# Designing a minibinder against a Methylococcaceae peroxidase

A phenylalanine on a helix of the target, a peroxidase from Methylococcaceae, lay at the center of the site, surrounded by side chains from a three-helix minibinder. All structures and binding effects here, however plausible, were computed rather than measured.

Target: MENIAGLLAKYPRRGILLFKLMEEIKGCFSPLSKGMRELIMFYTSDLNHSESCYKANKSLCKELNIDESIYAQLKVDIESAKVDEKLKPILRFVKKLTLTPDQITQADINPIYEIGWDEHALLDTVRLCAVMNCMNRLTMGIGIDKKATESKQKQTTIKSTAVYHS

Starting binder: VLFDSFFGNSAFLIRKFGFKDPEEFLRVLEKALENMEDKAAKFGATDDDLEEIREVDEFIREFARRLRQ

In silico complex, binder last:
């Protein structure tokens, strides 16, 4: 299976359901602005090194009032990024939820409430992070042979690589 | 206003699915539908197979309509 196109061709209902889920989560009413939701999805993809999943679309950035330089800033550091301060506890939570989800505790959630978000915003954050992680894994797991895999990944290919097949 | 936002979101989601543009996404689905119909013609179809064909066809038609707006 070479890429998402091959998966969609073989299992179109499953692909359509995933596409519709993404549309619903991105398009729903939320305490999070559309721009904030976009940044959550971008940051999740960046943490997973899924550049193909998340490149700023210039027309969408203009529509959502996202300064394109923010993407570069978030790649460097949440704390120094020129984003709404209310978003920073959310992004710290997204980082932990993405990288070490088994270590999430109330201590990660409390700062989100303390800065003024409600449970609706927290749940939307979790949903966005979860579905974007799903997409990141799907695109990376399927597209591994379709990426030009030579120079970009050479040094990290070690012996203890894949637990494949099951 | 909202039309432009919805159209932009769909194009953006297409990129996340690994397609270069919405037309490529649609072509893949149309080919999948054709293959499903060919299999149904050759080997018969269960009720679930027929429902899947209908669902894919309906999505293709709706998505194509949105692309033209």
């Amino acid at each position: 299976m070479e890429n998402i196109a091959g998966l969609l061709a073989k299992y179109p209902r499953r692909g359509i359901l995933l596409f519709k889920l993404m549309e619903e989560i991105k398009g729903c009413f939320s305490p999070l602005s559309k721009g904030m939701r976009e940044l959550i999805m971008f940051y999740t993809s960046d943490l997973n090194h899924s550049e193909s999943c998340y490149k700023a679309n210039k027309s969408l950035c203009k529509e959502l009032n996202i300064d394109e330089s923010i993407y570069a800033q978030l790649k460097v550091d949440i704390e120094s990024a020129k984003v709404d301060e209310k978003l920073k506890p959310i992004l710290r939570f997204v980082k932990k939820l993405t990288l070490t989800p088994d270590q999430i505790t109330q201590a990660d959630i409390n700062p989100i409430y303390e800065i003024g978000w409600d449970e609706h915003a927290l749940l939307d954050t979790v949903r966005l992070c979860a579905v974007m992680n799903c997409m990141n894994r799907l695109t990376m797991g399927i597209g591994i042979d379709k990426k030009a895999t030579e120079s970009k990944q050479k040094q990290t290919t070690i012996k203890s690589t894949a637990v494949y097949h099951s | 206003v909202l039309f432009d936002s919805f159209f932009g979101n769909s194009a953006f989601l297409i990129r996340k699915f690994g397609f270069k543009d919405p037309e490529e996404f649609l072509r893949v689905l149309e080919k999948a539908l054709e293959n499903m119909e060919d299999k149904a013609a050759k080997f018969g179809a269960t009720d679930d197979d027929l429902e899947e064909i209908r669902e894919v066809d309906e999505f293709i038609r709706e998505f194509a309509r949105r692309l033209r707006q």

That residue, target Phe19, belonged to a nonpolar stretch with Leu8, Pro12, Ile16 and Met22, bordered by charged Arg13, Glu23, Lys26 and Glu38. Each design was made from and compared with the baseline, the best design up to that point.

## L13H

Binder Leu13 rested against target Phe19, Met22 and Glu23. Its replacement with histidine underperformed in silico. The binder shifted, and His13 only grazed target Lys26, suggesting that a polar ring suited this largely nonpolar spot poorly.

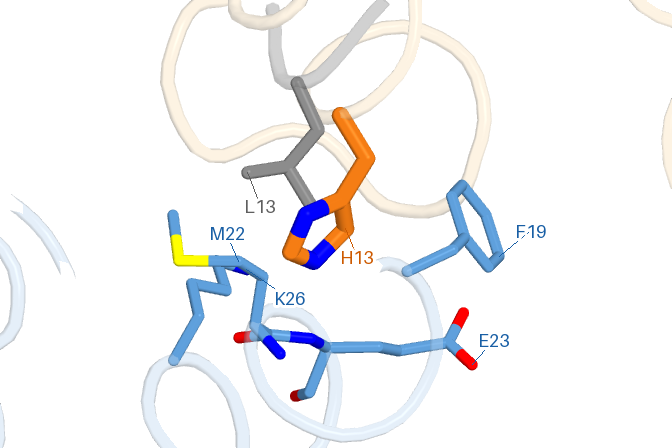
L13H (old side chain gray, new orange) with target Phe19, Met22, Glu23 and Lys26 (blue). The close-ups each come from a single predicted structure, whose polar contacts are dashed; the text counts only contacts that most of the models share.

## F19L

The binder's own Phe19, in a loop, touched target Ala5 and Leu8. Leucine left predicted binding about unchanged and was not adopted. It reached only Ala5, so this position's contact with Leu8 seemed dispensable.

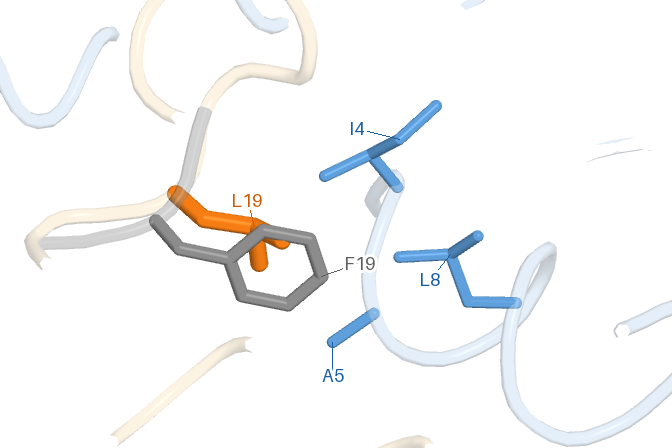
F19L with target Ile4, Ala5 and Leu8.

## L29H

Leu29, in the binder's second helix, lay against target Leu8 and Ile16. Histidine was predicted to weaken binding greatly. No reliable pose emerged, perhaps because burying polar atoms between hydrocarbon side chains is costly.

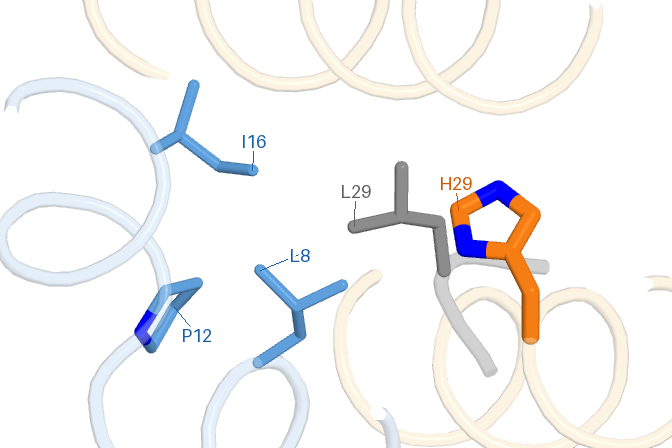
L29H with target Leu8, Pro12 and Ile16.

## N9A/S10A/F12D

In the binder's first helix, Asn9 brushed target Lys26, Ser10 hydrogen-bonded to Glu23, and Phe12 leaned on Glu38 and Leu60. This design outperformed the start in silico and became the baseline.

Binder Ala9 now met target Lys26, and Asp12 formed a salt bridge with that lysine while still touching Leu60. These gains may have outweighed the lost hydrogen bond and Asp12's repulsion from target Glu38, though no replacement was tested alone.

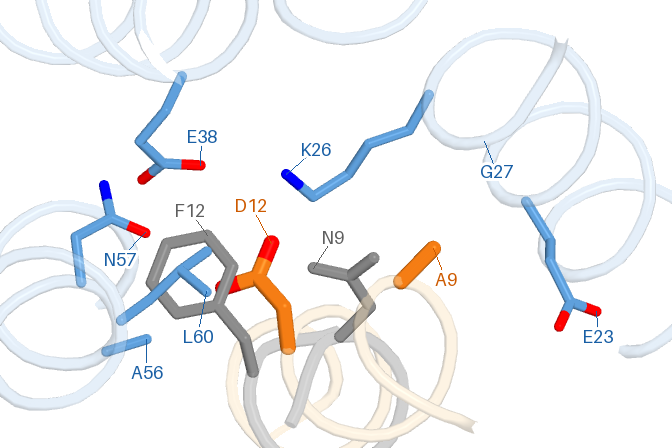
F12D and N9A with target Glu23, Lys26, Glu38 and Leu60.

## D4Y/D48P/E52R

Binder Asp4 had no lasting contact, while Asp48 and Glu52, in the third helix, met target Arg13 through a salt bridge and packing, respectively. The predicted effect was strongly negative. The binder could not be placed reliably; proline may have disturbed the helix, and arginine may have repelled Arg13.

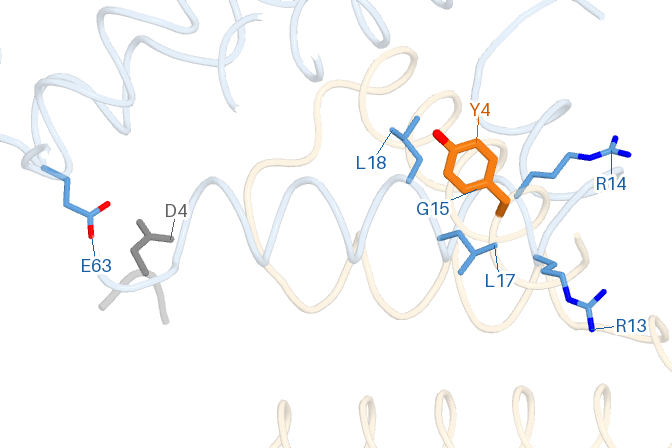
D4Y, laid onto the earlier pose, with target Arg13, Arg14 and Leu17.

## A10E/D12N/V56L

Binder Ala10 skimmed target Phe19 and Glu23, Asp12 paired with Lys26, and Val56 sat against Pro12 and Ile16. Together the replacements were predicted to diminish binding. Glu10 brought a like charge near target Glu23, Asn12 lacked the salt bridge, and Leu56 lost target Ile16. Any of these could have contributed.

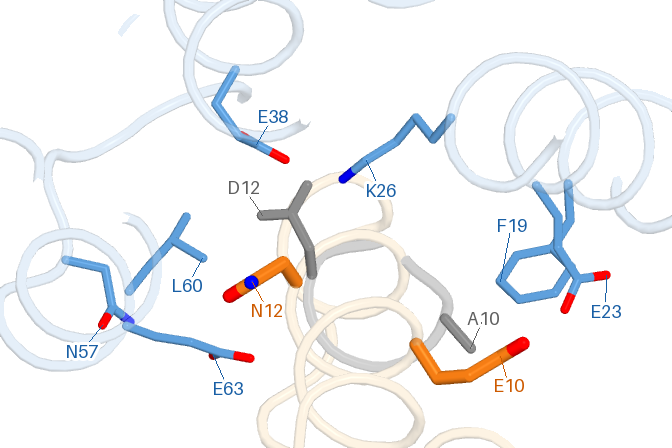
D12N and A10E with target Glu23, Lys26 and Leu60.

## R15K

Binder Arg15 touched target Ala56 and hydrogen-bonded to Ser59. With lysine the predicted effect was roughly neutral, and arginine stayed. Lys15 merely rested on Ser59, suggesting that the hydrogen bond mattered little.

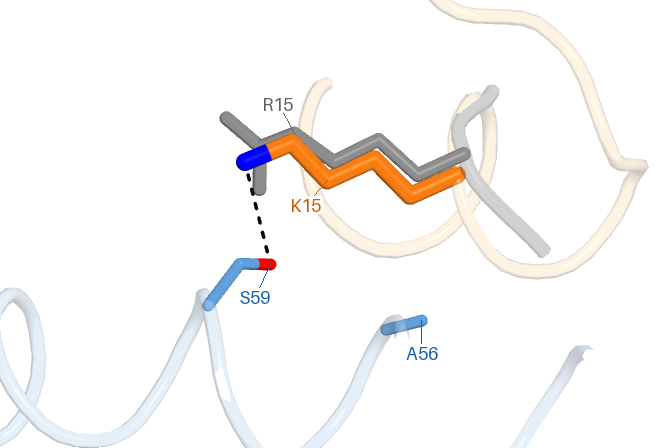
R15K with target Ala56 and Ser59.

## I14V/F25L/F59I

Binder Ile14, Phe25 and Phe59, one from each helix, converged on target Phe19. Phe25 also reached target Leu8, and Phe59 reached Ile16 and Lys20. The design underperformed badly in silico. It had no dependable pose, plausibly because three smaller side chains could not enclose the central ring.

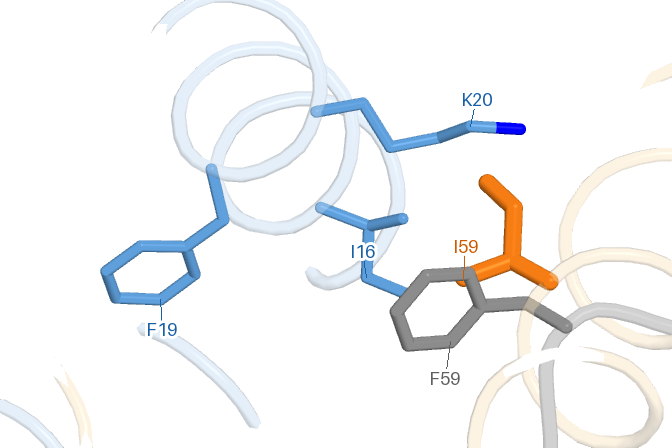
F59I with target Ile16, Phe19 and Lys20.

## F25M/D48N/E55A

Binder Phe25 covered target Leu8 and Phe19, while Asp48 and Glu55 formed salt bridges with target Arg13. Predicted binding hardly moved, and the baseline stood. Met25 kept both nonpolar partners, but the two bridges and some packing elsewhere disappeared. Those bridges therefore seemed expendable, unless methionine offset their loss.

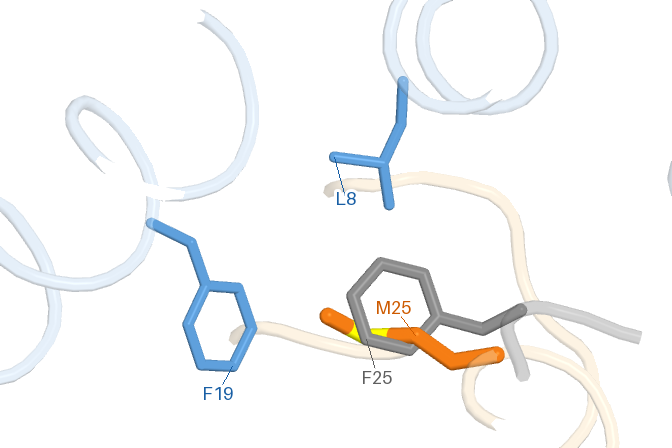
F25M with target Leu8 and Phe19.

## V56F

Binder Val56 nestled against target Pro12 and Ile16. Phenylalanine was predicted to diminish binding sharply. No convincing complex formed, probably because the ring needed more room than was available.

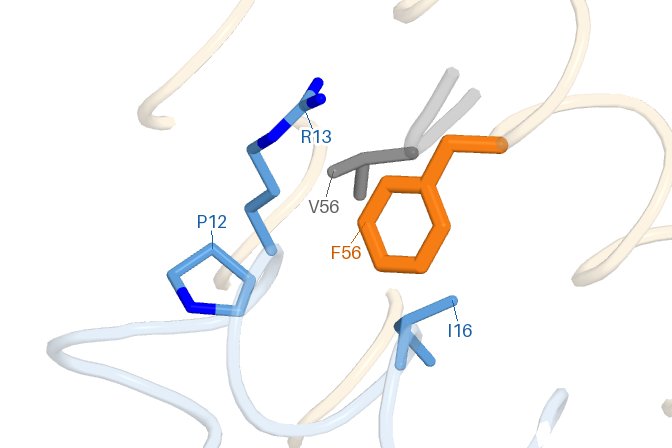
V56F with target Pro12, Arg13 and Ile16.

## E52V

Binder Glu52 lay alongside target Arg13. For valine, the predicted effect was negative. Val52 still touched Arg13, but binder Asp48 lost its salt bridge. Because that loss had been tolerated before, the contacts did not fully explain the result.

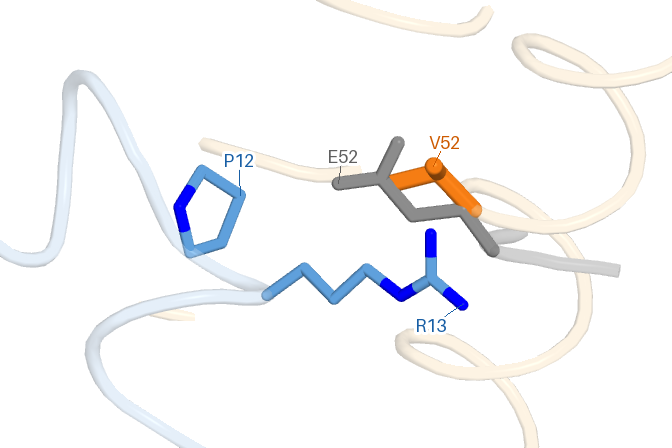
E52V with target Pro12 and Arg13.

## L13V

Binder Leu13 still contacted target Phe19, Met22 and Glu23. Valine was predicted to boost binding, and this design became the baseline. Val13 kept the same partners, while binder Lys16 gained packing against target Met22, Lys26 and Leu60. Unlike histidine, valine kept the position nonpolar, and its shorter side chain may have let the first helix settle more snugly.

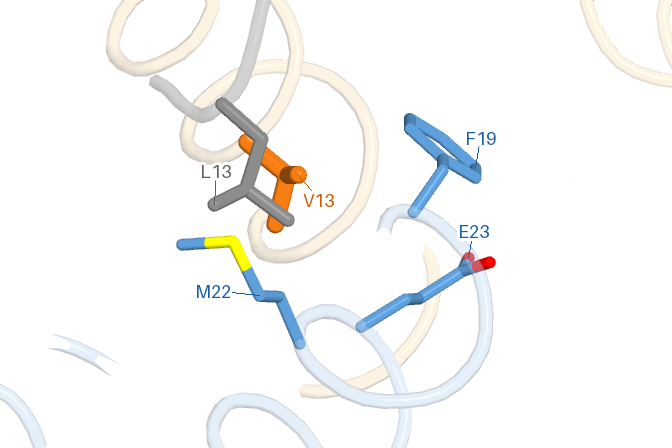
L13V with target Phe19, Met22 and Glu23.

## S5K/F7L/V28T

Binder Ser5 grazed target Gly27, Phe7 had no regular partner, and Val28 pressed on target Leu8 and Ala9. In silico, the design underperformed by a wide margin. Its placement was uncertain. Threonine's hydroxyl may have suited the nonpolar patch poorly, or the other replacements may have unsettled the first helix.

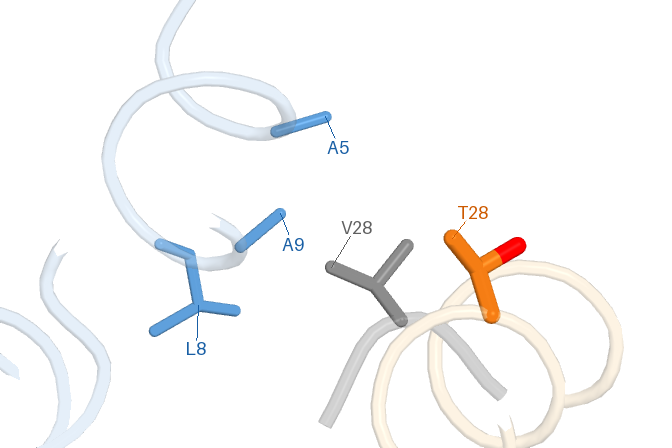
V28T, laid onto the earlier pose, with target Ala5, Leu8 and Ala9.

## A9Q/A10Q/K16H

Binder Ala9 and Ala10 made only glancing contacts around target Glu23. Binder Lys16 lay among target Met22, Lys26, Met41 and Leu60, with a salt bridge to Glu38 and a hydrogen bond to Asn57. The replacements were predicted to weaken binding. The glutamines added no contacts, and His16 hydrogen-bonded to target Lys26 but missed Glu38 and Asn57, probably lacking lysine's reach and charge.

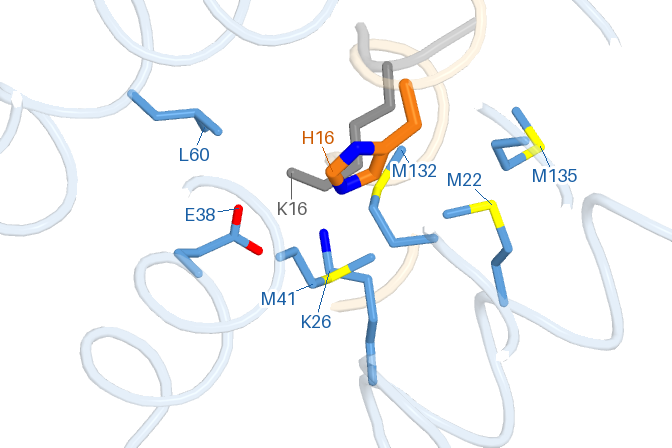
K16H with target Met22, Lys26, Glu38 and Leu60.

## A9R/F25A/E55W

Binder Ala9 brushed target Glu23, Lys26 and Gly27, Phe25 covered Leu8 and Phe19, and Glu55 paired with Arg13. The predicted effect was severely negative. No trustworthy pose remained. Removing Phe25's bulk, which methionine had largely preserved, was one plausible cause.

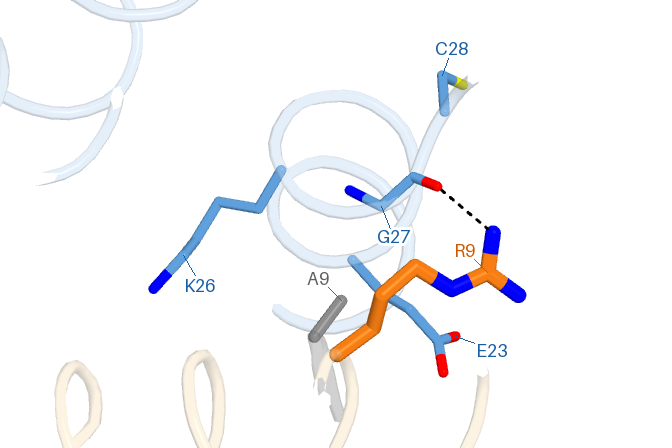
A9R with target Glu23, Lys26 and Gly27.

## T46S

Thr46, in a binder loop, made no persistent contact with the target. Serine was predicted to weaken binding drastically. The binder had no reliable placement, a result the interface contacts did not explain.

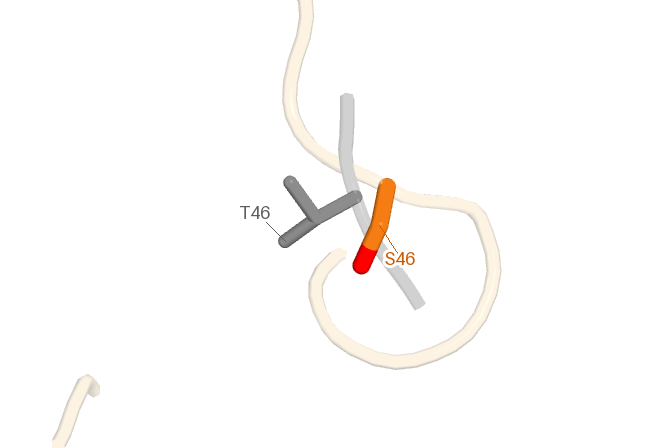
T46S, laid onto the earlier pose, with no target residue close enough to draw.

## G8K/K16L/E52R

Binder Gly8 skimmed target Lys34, Lys16 bonded to Glu38 and Asn57, and Glu52 lay along Arg13. This design greatly underperformed the baseline in silico. Lys8 gained a salt bridge to target Glu63, but Leu16 touched only Met132 and Arg52 faced the like charge of Arg13. Bridges to target Arg13 and Glu23 also vanished, so poorer charge pairing was a likely cause.

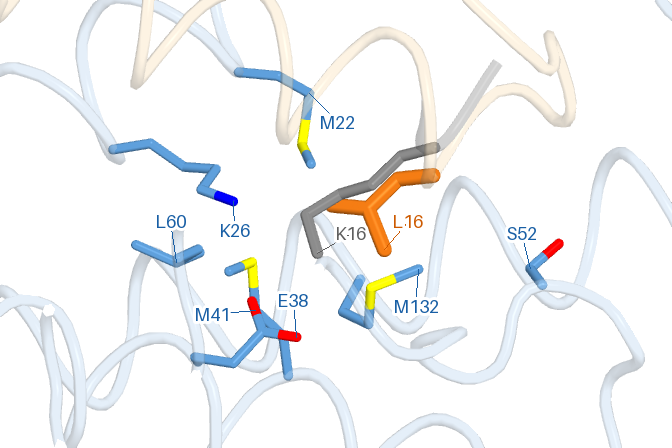
K16L with target Met22, Glu38 and Met132.

## K16L/F19K/A32G

Binder Lys16 paired with target Glu38, binder Phe19 touched Ala5 and Leu8, and binder Ala32 met target Ala9 and Pro12. The combination was predicted to diminish binding substantially. Leu16 moved to target Met135, Leu138 and Thr139, Lys19 found no lasting partner, and Gly32 scarcely reached the surface. Lost charge pairing and thinner packing probably both mattered.

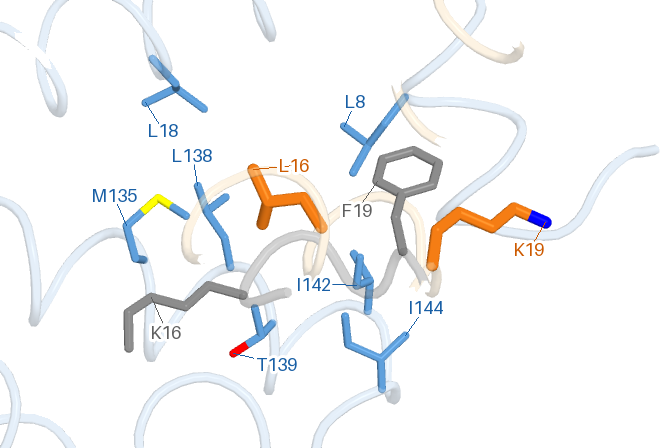
K16L and F19K, the old binder laid onto the new pose, with target Leu8, Met135, Leu138 and Thr139.

## P22A

Pro22, in the binder's second helix, had no consistent target partner. Alanine performed about equally in silico and was not kept. It too stayed clear of the interface, and proline's rigidity seemed unnecessary there.

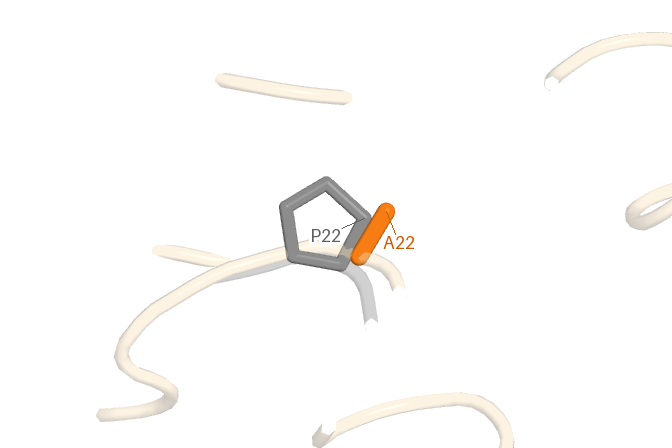
P22A, with no target residue close enough to draw.

## N9A/S10A/F12D/L13V and the target's preferences

The best design carried these four replacements and was predicted to bind far more strongly than the start.

Final binder: VLFDSFFGAAADVIRKFGFKDPEEFLRVLEKALENMEDKAAKFGATDDDLEEIREVDEFIREFARRLRQ

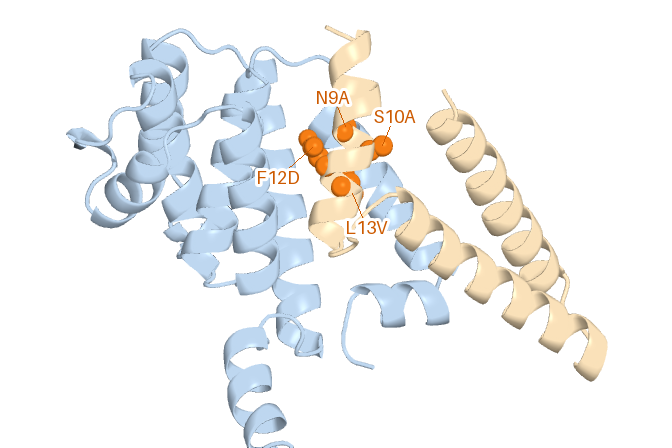
The final complex, with the target pale blue, the binder pale orange and the changed side chains as orange spheres.

The predictions favored a nonpolar collar around target Phe19, supplied by binder Val13, Ile14, Phe17, Phe25, Phe59 and Phe63. Binder Val28, Leu29, Ala32 and Val56 extended that cover over target Leu8, Pro12 and Ile16. Size mattered, as compact valine did best of the residues tried at binder positions 13 and 56.

Along the charged border, the favored design paired binder Asp12 with target Lys26 and binder Lys16 with target Glu38, although neither position was varied alone. Near target Arg13, glutamate was preferred at binder position 52, while the bridges from Asp48 and Glu55 seemed less important.

The predictions argued against histidine at binder position 13 or 29, a bulky ring at 56 and serine at 46. Less directly, they discouraged trimming several collar residues at once, removing Lys16, or placing like charges beside target Arg13 and Glu23.